# Nanobody design against ribosomal protein bS6

A lone glutamate lies among the largely hydrophobic strand residues of this site on bS6, a protein of the bacterial small ribosomal subunit. An adjoining loop mixes basic and nonpolar side chains.

Target sequence: MNKYEAMFIVNPDLPEEERKALFGQINDAVIKNKGAVSQSAVWSEKRKLIFAIKKHQEGVFYLINFNLDPEAITELGRIYKLNENILRVLMLKVK

Starting nanobody (VHH) sequence: QVQLQESGGGLVQAGGSLRLSCTTSGFDFSTTVYSWFRQAPGEEREFVGAILWGGEVLDYADSVKGRFTISRDNAKNTFYLQMNSLKTEDTAVYYCAKGDWRSLFTSDDGYDYWGQGTQVTVSS

Structure prediction before any mutation:
């Protein structure tokens, strides 16, 4: 198990309920890959991007800390890239 | 003072290759990110790719995946952009930038320092 931190830039135009459901989907993907989310939070509400991502000029920034087997990190990344409401994801090994 | 200096730009034929260098100075942390950006005339600045100070590549833009590679040499305080299979649409001024991964892509404070840029021109 490695420790990871991931920043998600998500679609800023989602209604509040859909945004909360998306955060749940993000966390669930970790759990379904036999990981554990130790912390999650909105790091920044709607914030201007340095450049447009998928035609969005703003994004909502969601940060999680989680544990995951390094073998599963590639599959997790693939899952996130398929979600149209996740504009960008960056994952960093903490240790 | 932190300084970034790009080099290695020039004229190259489509299908060709070119390697850009970014020489860096100042202190680096495990969370320090170095990125390549590019800007063609009349267009907005475009993200190309990013690498952690420790050498892990964080991302590439979809338009360059499989063709461009970012790497670094700790002994020379330099990171590189290897550009293969160049296309005319890769013509731009290329910039290196230094920031922190948590503020990546924010308009206000994502990148603290920028180089002056190096021109890459891809001819057909």
């Amino acid at each position: 198990m490695n420790k990871y931190e991931a920043m998600f830039i998500v679609n800023p135009d989602l209604p509040e309920e859909e945004r909360k459901a998306l955060f749940g989907q993000i966390n669930d993907a970790v759990i379904k890959n036999k990981g554990a989310v130790s912390q999650s939070a909105v790091w920044s509400e709607k914030r201007k991007l340095i450049f447009a991502i998928k035609k969005h000029q703003e994004g909502v920034f969601y940060l999680i800390n989680f544990n995951l087997d390094p073998e599963a990190i590639t599959e997790l990344g693939r899952i996130y890239k398929l979600n149209e409401n996740i504009l960008r994801v960056l994952m960093l090994k903490v240790k | 003072q932190v300084q970034l200096q790009e080099s290695g730009g020039g004229l190259v034929q489509a299908g060709g290759s070119l390697r850009l260098s970014c020489t860096t100075s100042g202190f680096d942390f495990s969370t320090t990110v170095y990125s390549w950006f590019r800007q063609a005339p009349g267009e907005e600045r475009e993200f190309v790719g990013a690498i952690l100070w420790g050498g892990e590549v964080l991302d590439y833009a979809d338009s360059v995946k499989g063709r461009f590679t970012i790497s670094r040499d700790n002994a020379k305080n330099t990171f590189y952009l290897q550009m293969n299979s160049l296309k005319t649409e890769d013509t731009a001024v290329y910039y290196c930038a230094k920031g922190d991964w948590r503020s990546l892509f924010t308009s206000d404070d994502g990148y603290d320092y920028w180089g002056q840029g190096t021109q890459v021109t891809v001819s057909s």

Residues are numbered sequentially along each chain, without an antibody numbering scheme. All structures and effects described here come from computation, and none from experiment. Each round makes substitutions in the working design, the best nanobody so far, and is judged against it.

## CDR3 against the target's strands and loop

Round 1 makes Leu104Gln in CDR3. The starting nanobody cannot be placed reliably on the target, so the contacts of its Leu104 are unknown. The substitution is expected to reduce affinity and is dropped. Placement remains uncertain with the polar glutamine, leaving no contacts to explain the result.

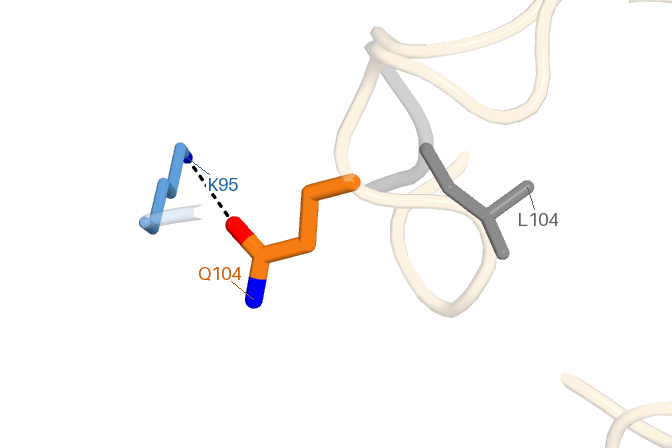
Leu104Gln near target Lys95, with the old binder laid onto the new pose; the old side chain is gray, the new one orange and the target's residues blue. Throughout, dashed lines are the polar contacts of just the one model drawn; a bond that most other predictions lack is treated as absent in the text.

Round 2 tries Leu104Val, again with no known contacts for the leucine. A large enhancement of affinity is expected, and this becomes the working design. The nanobody now adopts a defined pose, although its Val104 only grazes target Ile50 and Leu90. The smaller, β-branched side chain may act indirectly, letting the rest of CDR3 settle against the target.

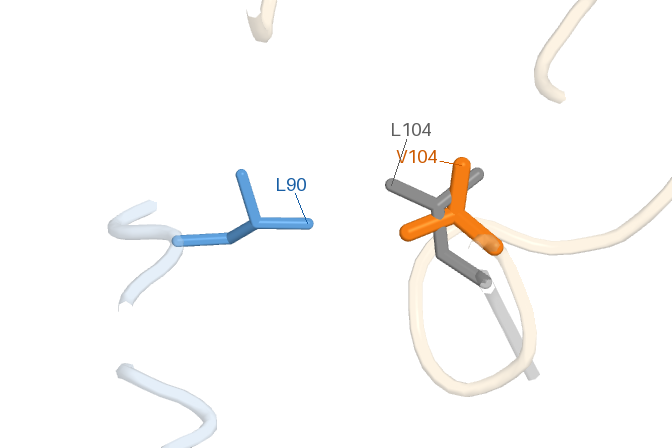
Leu104Val beside target Leu90.

Round 3 makes Phe105Tyr. The phenylalanine rests among target Ile9, Phe51, Ile53, Arg88 and Leu90, and its backbone hydrogen-bonds to that of target Ile50. Affinity is expected to stay about the same, so the working design keeps Phe105. Tyrosine preserves these contacts, while binder Trp114 loses touch with target Ile50. The shared ring appears to do the work in this setting.

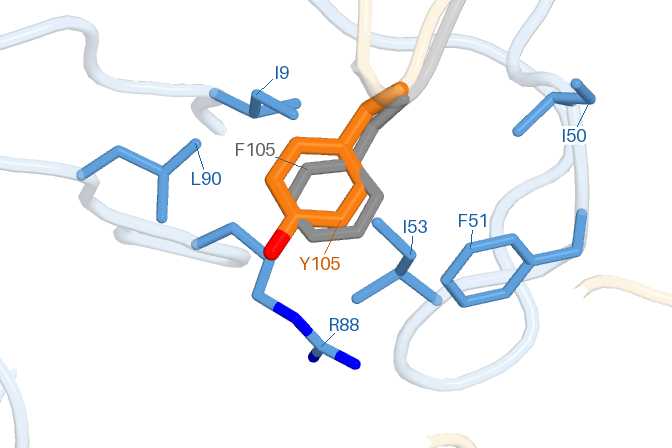
Phe105Tyr among target Ile9, Ile50, Phe51, Ile53, Arg88 and Leu90.

In round 4, Arg102Asn replaces a CDR3 arginine that forms a salt bridge with target Glu5 and lies against target Met7 and Trp43. This is expected to reduce affinity sharply, and the arginine stays. The variant has no dependable pose, probably because short, neutral asparagine supplies neither the charge nor the reach.

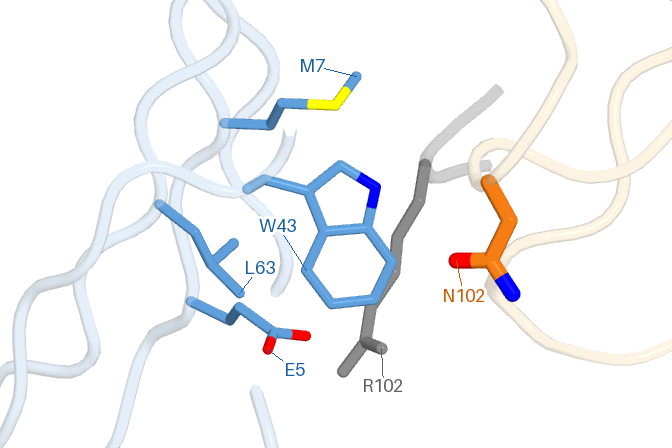
Arg102Asn with target Glu5, Met7, Trp43 and Leu63.

Round 5, Arg102Met, puts a long, uncharged side chain where arginine meets target Glu5, Met7 and Trp43. Expected affinity falls steeply, and the substitution is discarded. Placement again becomes uncertain. Methionine could plausibly mimic arginine's nonpolar stem, so the result suggests that the charged tip matters.

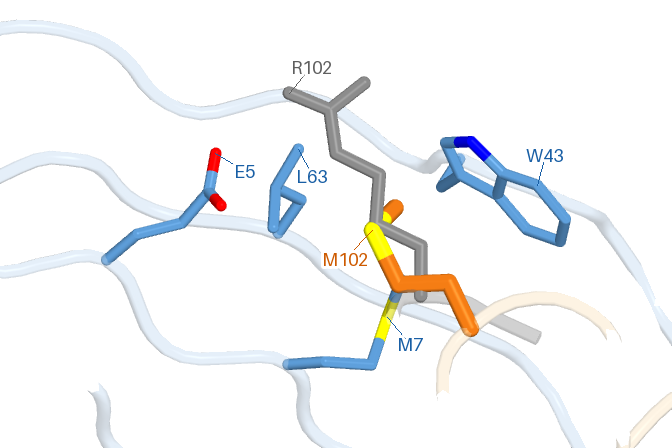
Arg102Met with target Glu5, Met7, Trp43 and Leu63.

Round 6 makes Trp101Phe, shrinking a CDR3 ring system that spans target Glu5, Ala6, Met7, Leu63, Leu90 and Leu92. It is expected to reduce affinity and is not kept. On the target, phenylalanine retains Glu5, Leu90 and Leu92 and adds Met91, but gives up Ala6, Met7 and Leu63. The backbone hydrogen bond between binder Thr106 and target Ile50 also disappears. The smaller ring seems to surrender coverage without offering a polar interaction in return.

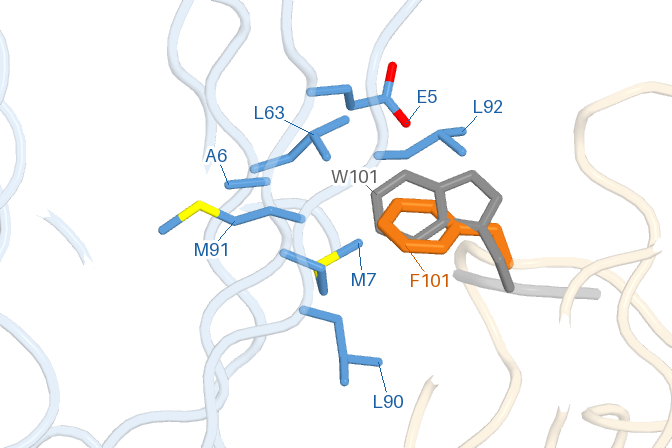
Trp101Phe against target Glu5, Ala6, Met7, Leu63, Leu90, Met91 and Leu92.

In round 7, Tyr111Phe removes the hydroxyl from a CDR3 tyrosine that leans on target Ile50. The expected reduction in affinity is large, so the tyrosine remains. The complex can no longer be modelled with confidence. The nonpolar contact does not explain this, though the hydroxyl might help hold CDR3 in shape.

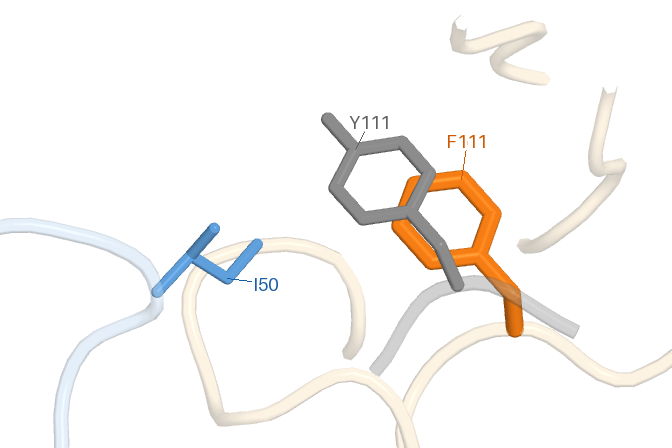
Tyr111Phe beside target Ile50.

## CDR2 and CDR3 around target Leu90 and Glu5

Round 8 makes Leu58Ile in CDR2, where the leucine just brushes target Leu90. The substitution is expected to enhance affinity and joins Val104 in the working design. Isoleucine sits firmly against target Leu90, probably because branching nearer the backbone puts its bulk within reach. Contacts around target Ile50 also shift: binder framework residue Phe47 comes against it, while binder Tyr111 and Trp114 disengage and Thr106 loses its backbone hydrogen bond.

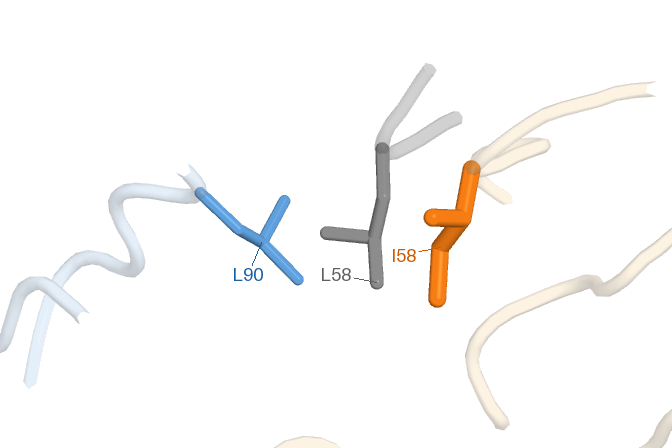
Leu58Ile beside target Leu90.

Round 9 tests Arg102Ile, replacing the arginine that still pairs with target Glu5 and contacts target Met7 and Trp43. Greatly reduced affinity is expected, and the working design is unchanged. No reliable pose emerges. Like asparagine and methionine, isoleucine cannot form the salt bridge, a likely common cause.

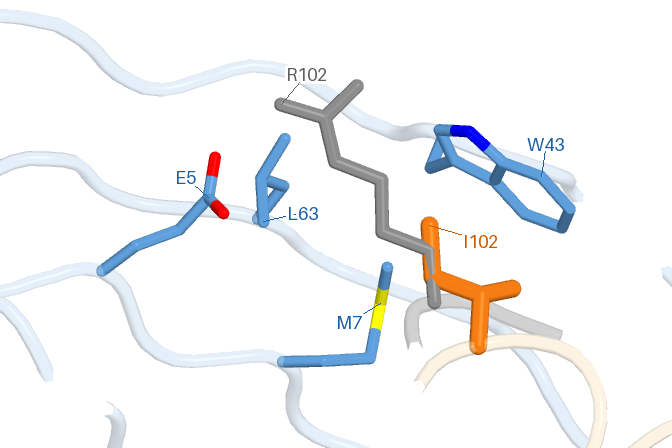
Arg102Ile with target Glu5, Met7, Trp43 and Leu63.

Round 10 combines Ile58Leu and Val104Ile. Beforehand, binder Ile58 presses against target Leu90, and binder Val104 skims target Ile50 and Leu90. The pair is expected to reduce affinity, and neither is carried forward. The new Ile104 engages target Leu90 while Leu58 hardly reaches it, and binder Asp109 gains a salt bridge with target Arg47. Undoing round 8 could account for the decline, so the effect of Ile104 itself is unclear.

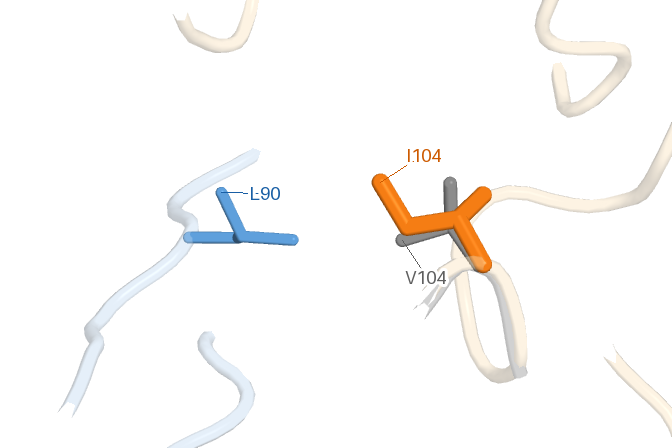
Val104Ile beside target Leu90.

Round 11 makes Ile58Met, changing the same CDR2 contact with target Leu90. A reduction in affinity is expected, so isoleucine stays. Methionine still lies against that leucine, and the contacts alone do not explain the difference. Its more flexible chain may cost more to hold in place.

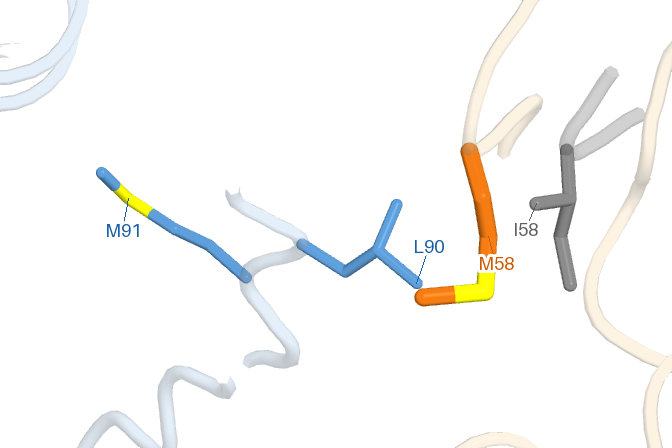
Ile58Met with target Leu90 and Met91.

In round 12, Arg102Phe puts an aromatic ring in place of the arginine that touches target Glu5, Met7 and Trp43. It is expected to reduce affinity greatly and is set aside. The pose becomes unreliable, as with every neutral replacement here. Nonpolar bulk apparently cannot make up for the lost charge pairing.

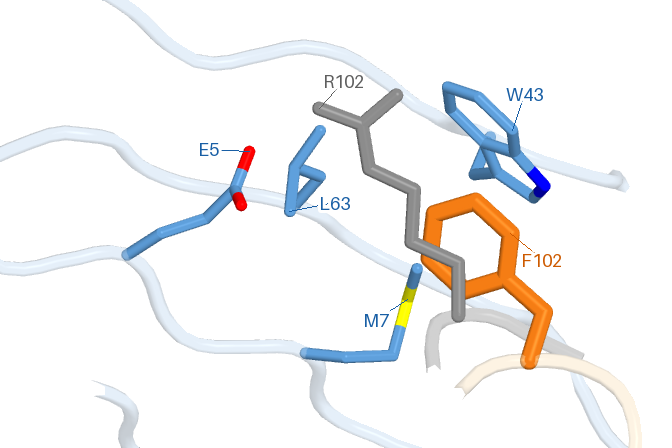
Arg102Phe with target Glu5, Met7, Trp43 and Leu63.

Round 13 makes Trp101Tyr, with the tryptophan still covering target Glu5, Ala6, Met7, Leu63, Leu90 and Leu92. Enhanced affinity is expected, and Tyr101 enters the working design. Tyrosine contacts only Glu5, Leu90 and Leu92 of the target, but it also hydrogen-bonds to the glutamate, and binder Thr31 now meets target Leu92. Since the similarly sized phenylalanine fared worse than tryptophan, the hydroxyl probably makes the difference.

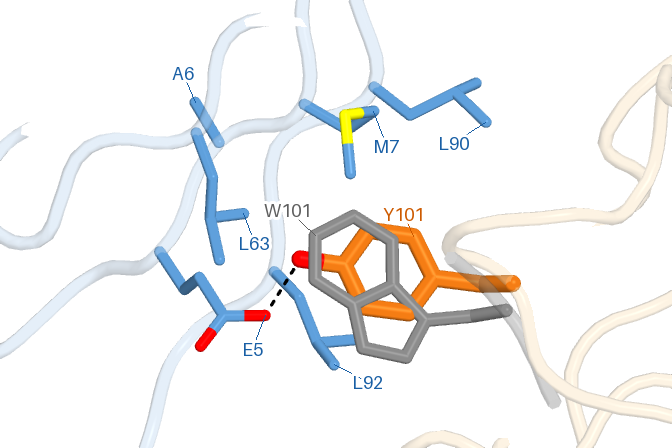
Trp101Tyr against target Glu5, Ala6, Met7, Leu63, Leu90 and Leu92.

## Polar contacts around the hydrophobic patch

Round 14 pairs Tyr101Ile with Ser107Tyr. Binder Tyr101 hydrogen-bonds to target Glu5 and covers target Leu90 and Leu92. Binder Ser107, also in CDR3, nestles against target Lys48 and Ile50, hydrogen-bonding to the lysine's backbone through its own backbone and side chain. Together the substitutions are expected to reduce affinity sharply, and both are dropped.

Ile101 makes broader nonpolar contact and Tyr107 keeps the serine's neighbors, but both positions lose their hydrogen bonds. Binder Arg102 loses its salt bridge, and binder Val104 replaces Ile58 against target Leu90. New hydrogen bonds from binder Ser30 to the backbone of target Lys93 and Lys95 apparently do not compensate. The lost polar contacts are a plausible cause, though neither substitution can be singled out.

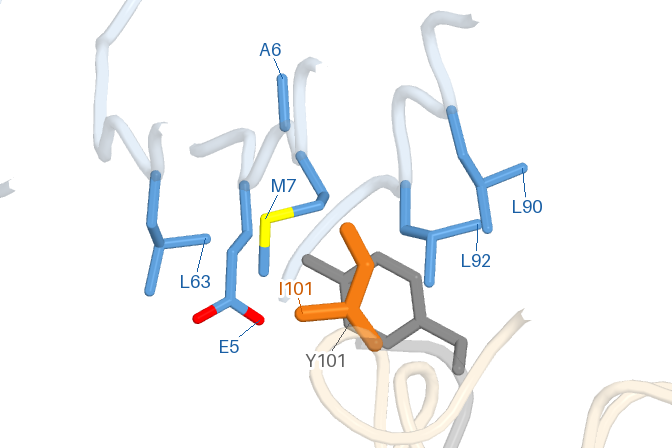
Tyr101Ile against target Glu5, Ala6, Met7, Leu63, Leu90 and Leu92.

Round 15 combines Thr31Arg in CDR1 with Phe105Tyr. The threonine touches target Leu92, while the phenylalanine at this stage contacts target Ile9 and Phe51 and keeps its backbone bond to target Ile50. The combination is expected to enhance affinity, and both are carried forward.

Binder Arg31 retains the contact with target Leu92 and takes over the salt bridge to target Glu5 from binder Arg102. Binder Tyr105 adds contacts with target Ile53, Arg88 and Leu90, including a hydrogen bond to Arg88. Either change could contribute: Phe105Tyr alone made little difference in round 3, but that was in another background and without this hydrogen bond.

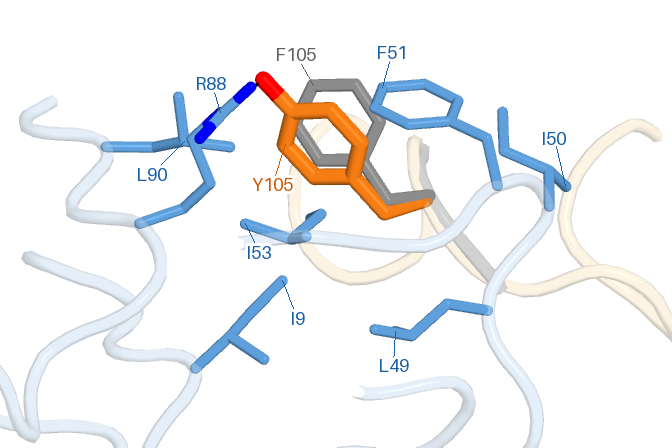
Phe105Tyr among target Ile9, Leu49, Ile50, Phe51, Ile53, Arg88 and Leu90.

In round 16, Tyr101His replaces the ring that lies over target Glu5, Leu90 and Leu92 and hydrogen-bonds to the glutamate. Expected affinity is reduced, so tyrosine is retained. Histidine keeps the hydrogen bond and both leucine contacts but no longer rests against the glutamate. Binder Phe37 also parts from target Ile50, and binder Tyr105 loses target Ile53 and its hydrogen bond to target Arg88. The smaller ring may shift how the whole nanobody sits.

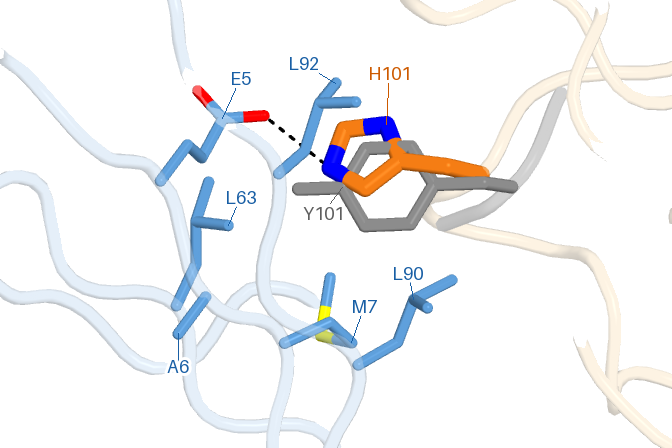
Tyr101His against target Glu5, Ala6, Met7, Leu63, Leu90 and Leu92.

Round 17 makes Asp59Trp in CDR2, where the aspartate forms a salt bridge with target Arg88. A large reduction in affinity is expected, and the aspartate stays. Tryptophan gives up the bridge and lies against target Phe51. Binder Tyr105 trades target Phe51 and Ile53 for Met7, and binder Ile58 leaves target Leu90. Both the missing charge and crowding by the bulky indole probably contribute.

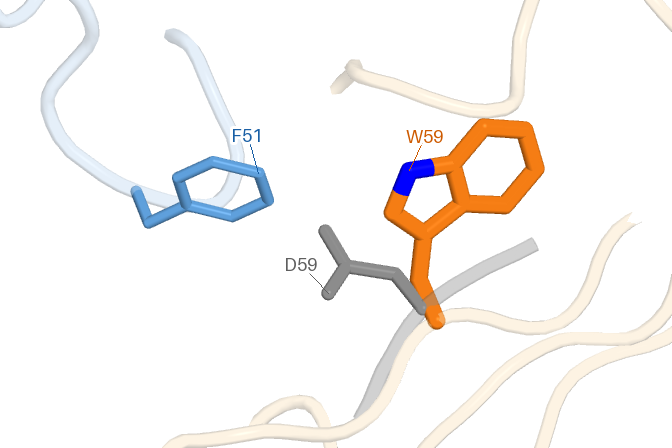
Asp59Trp near target Phe51, with the old binder laid onto the new pose.

## The interface as a whole

The best design overall comes from round 15 and carries Thr31Arg, Leu58Ile, Trp101Tyr, Leu104Val and Phe105Tyr. Its interface is modelled with confidence, and its affinity is expected to be greatly enhanced over that of the starting nanobody.

Final sequence: QVQLQESGGGLVQAGGSLRLSCTTSGFDFSRTVYSWFRQAPGEEREFVGAILWGGEVIDYADSVKGRFTISRDNAKNTFYLQMNSLKTEDTAVYYCAKGDYRSVYTSDDGYDYWGQGTQVTVSS

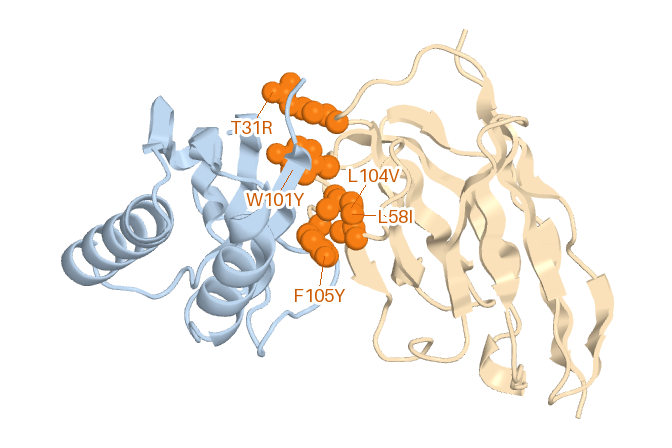
The final complex, with the target pale blue, the binder pale orange and the side chains that differ from the start shown as orange spheres.

The predictions favor a binder that covers the target's hydrophobic patch and pairs with the charges around it. Target Glu5 is best served by a tyrosine at binder position 101 together with an arginine, supplied first by position 102 and later by position 31. Binder Arg102 continues to cover target Met7 and Trp43, while binder Asp59 and Asp109 pair with target Arg88 and Arg47, respectively.

On the nonpolar surface, the favored binder has an aromatic ring at 105 between the target's strands and loop, isoleucine at 58 against target Leu90, and a compact valine at 104. Its framework Phe37 and Phe47 cover target Ile50, and its residues 105 and 107 hydrogen-bond to the backbone of the target's loop.

In the backgrounds tried, the predictions disfavor neutral residues at binder position 102, phenylalanine or histidine at 101, leucine or methionine at 58, leucine or glutamine at 104, tryptophan at 59 and loss of the Tyr111 hydroxyl. They also argue against trading the interface's hydrogen bonds and salt bridges for extra nonpolar contact.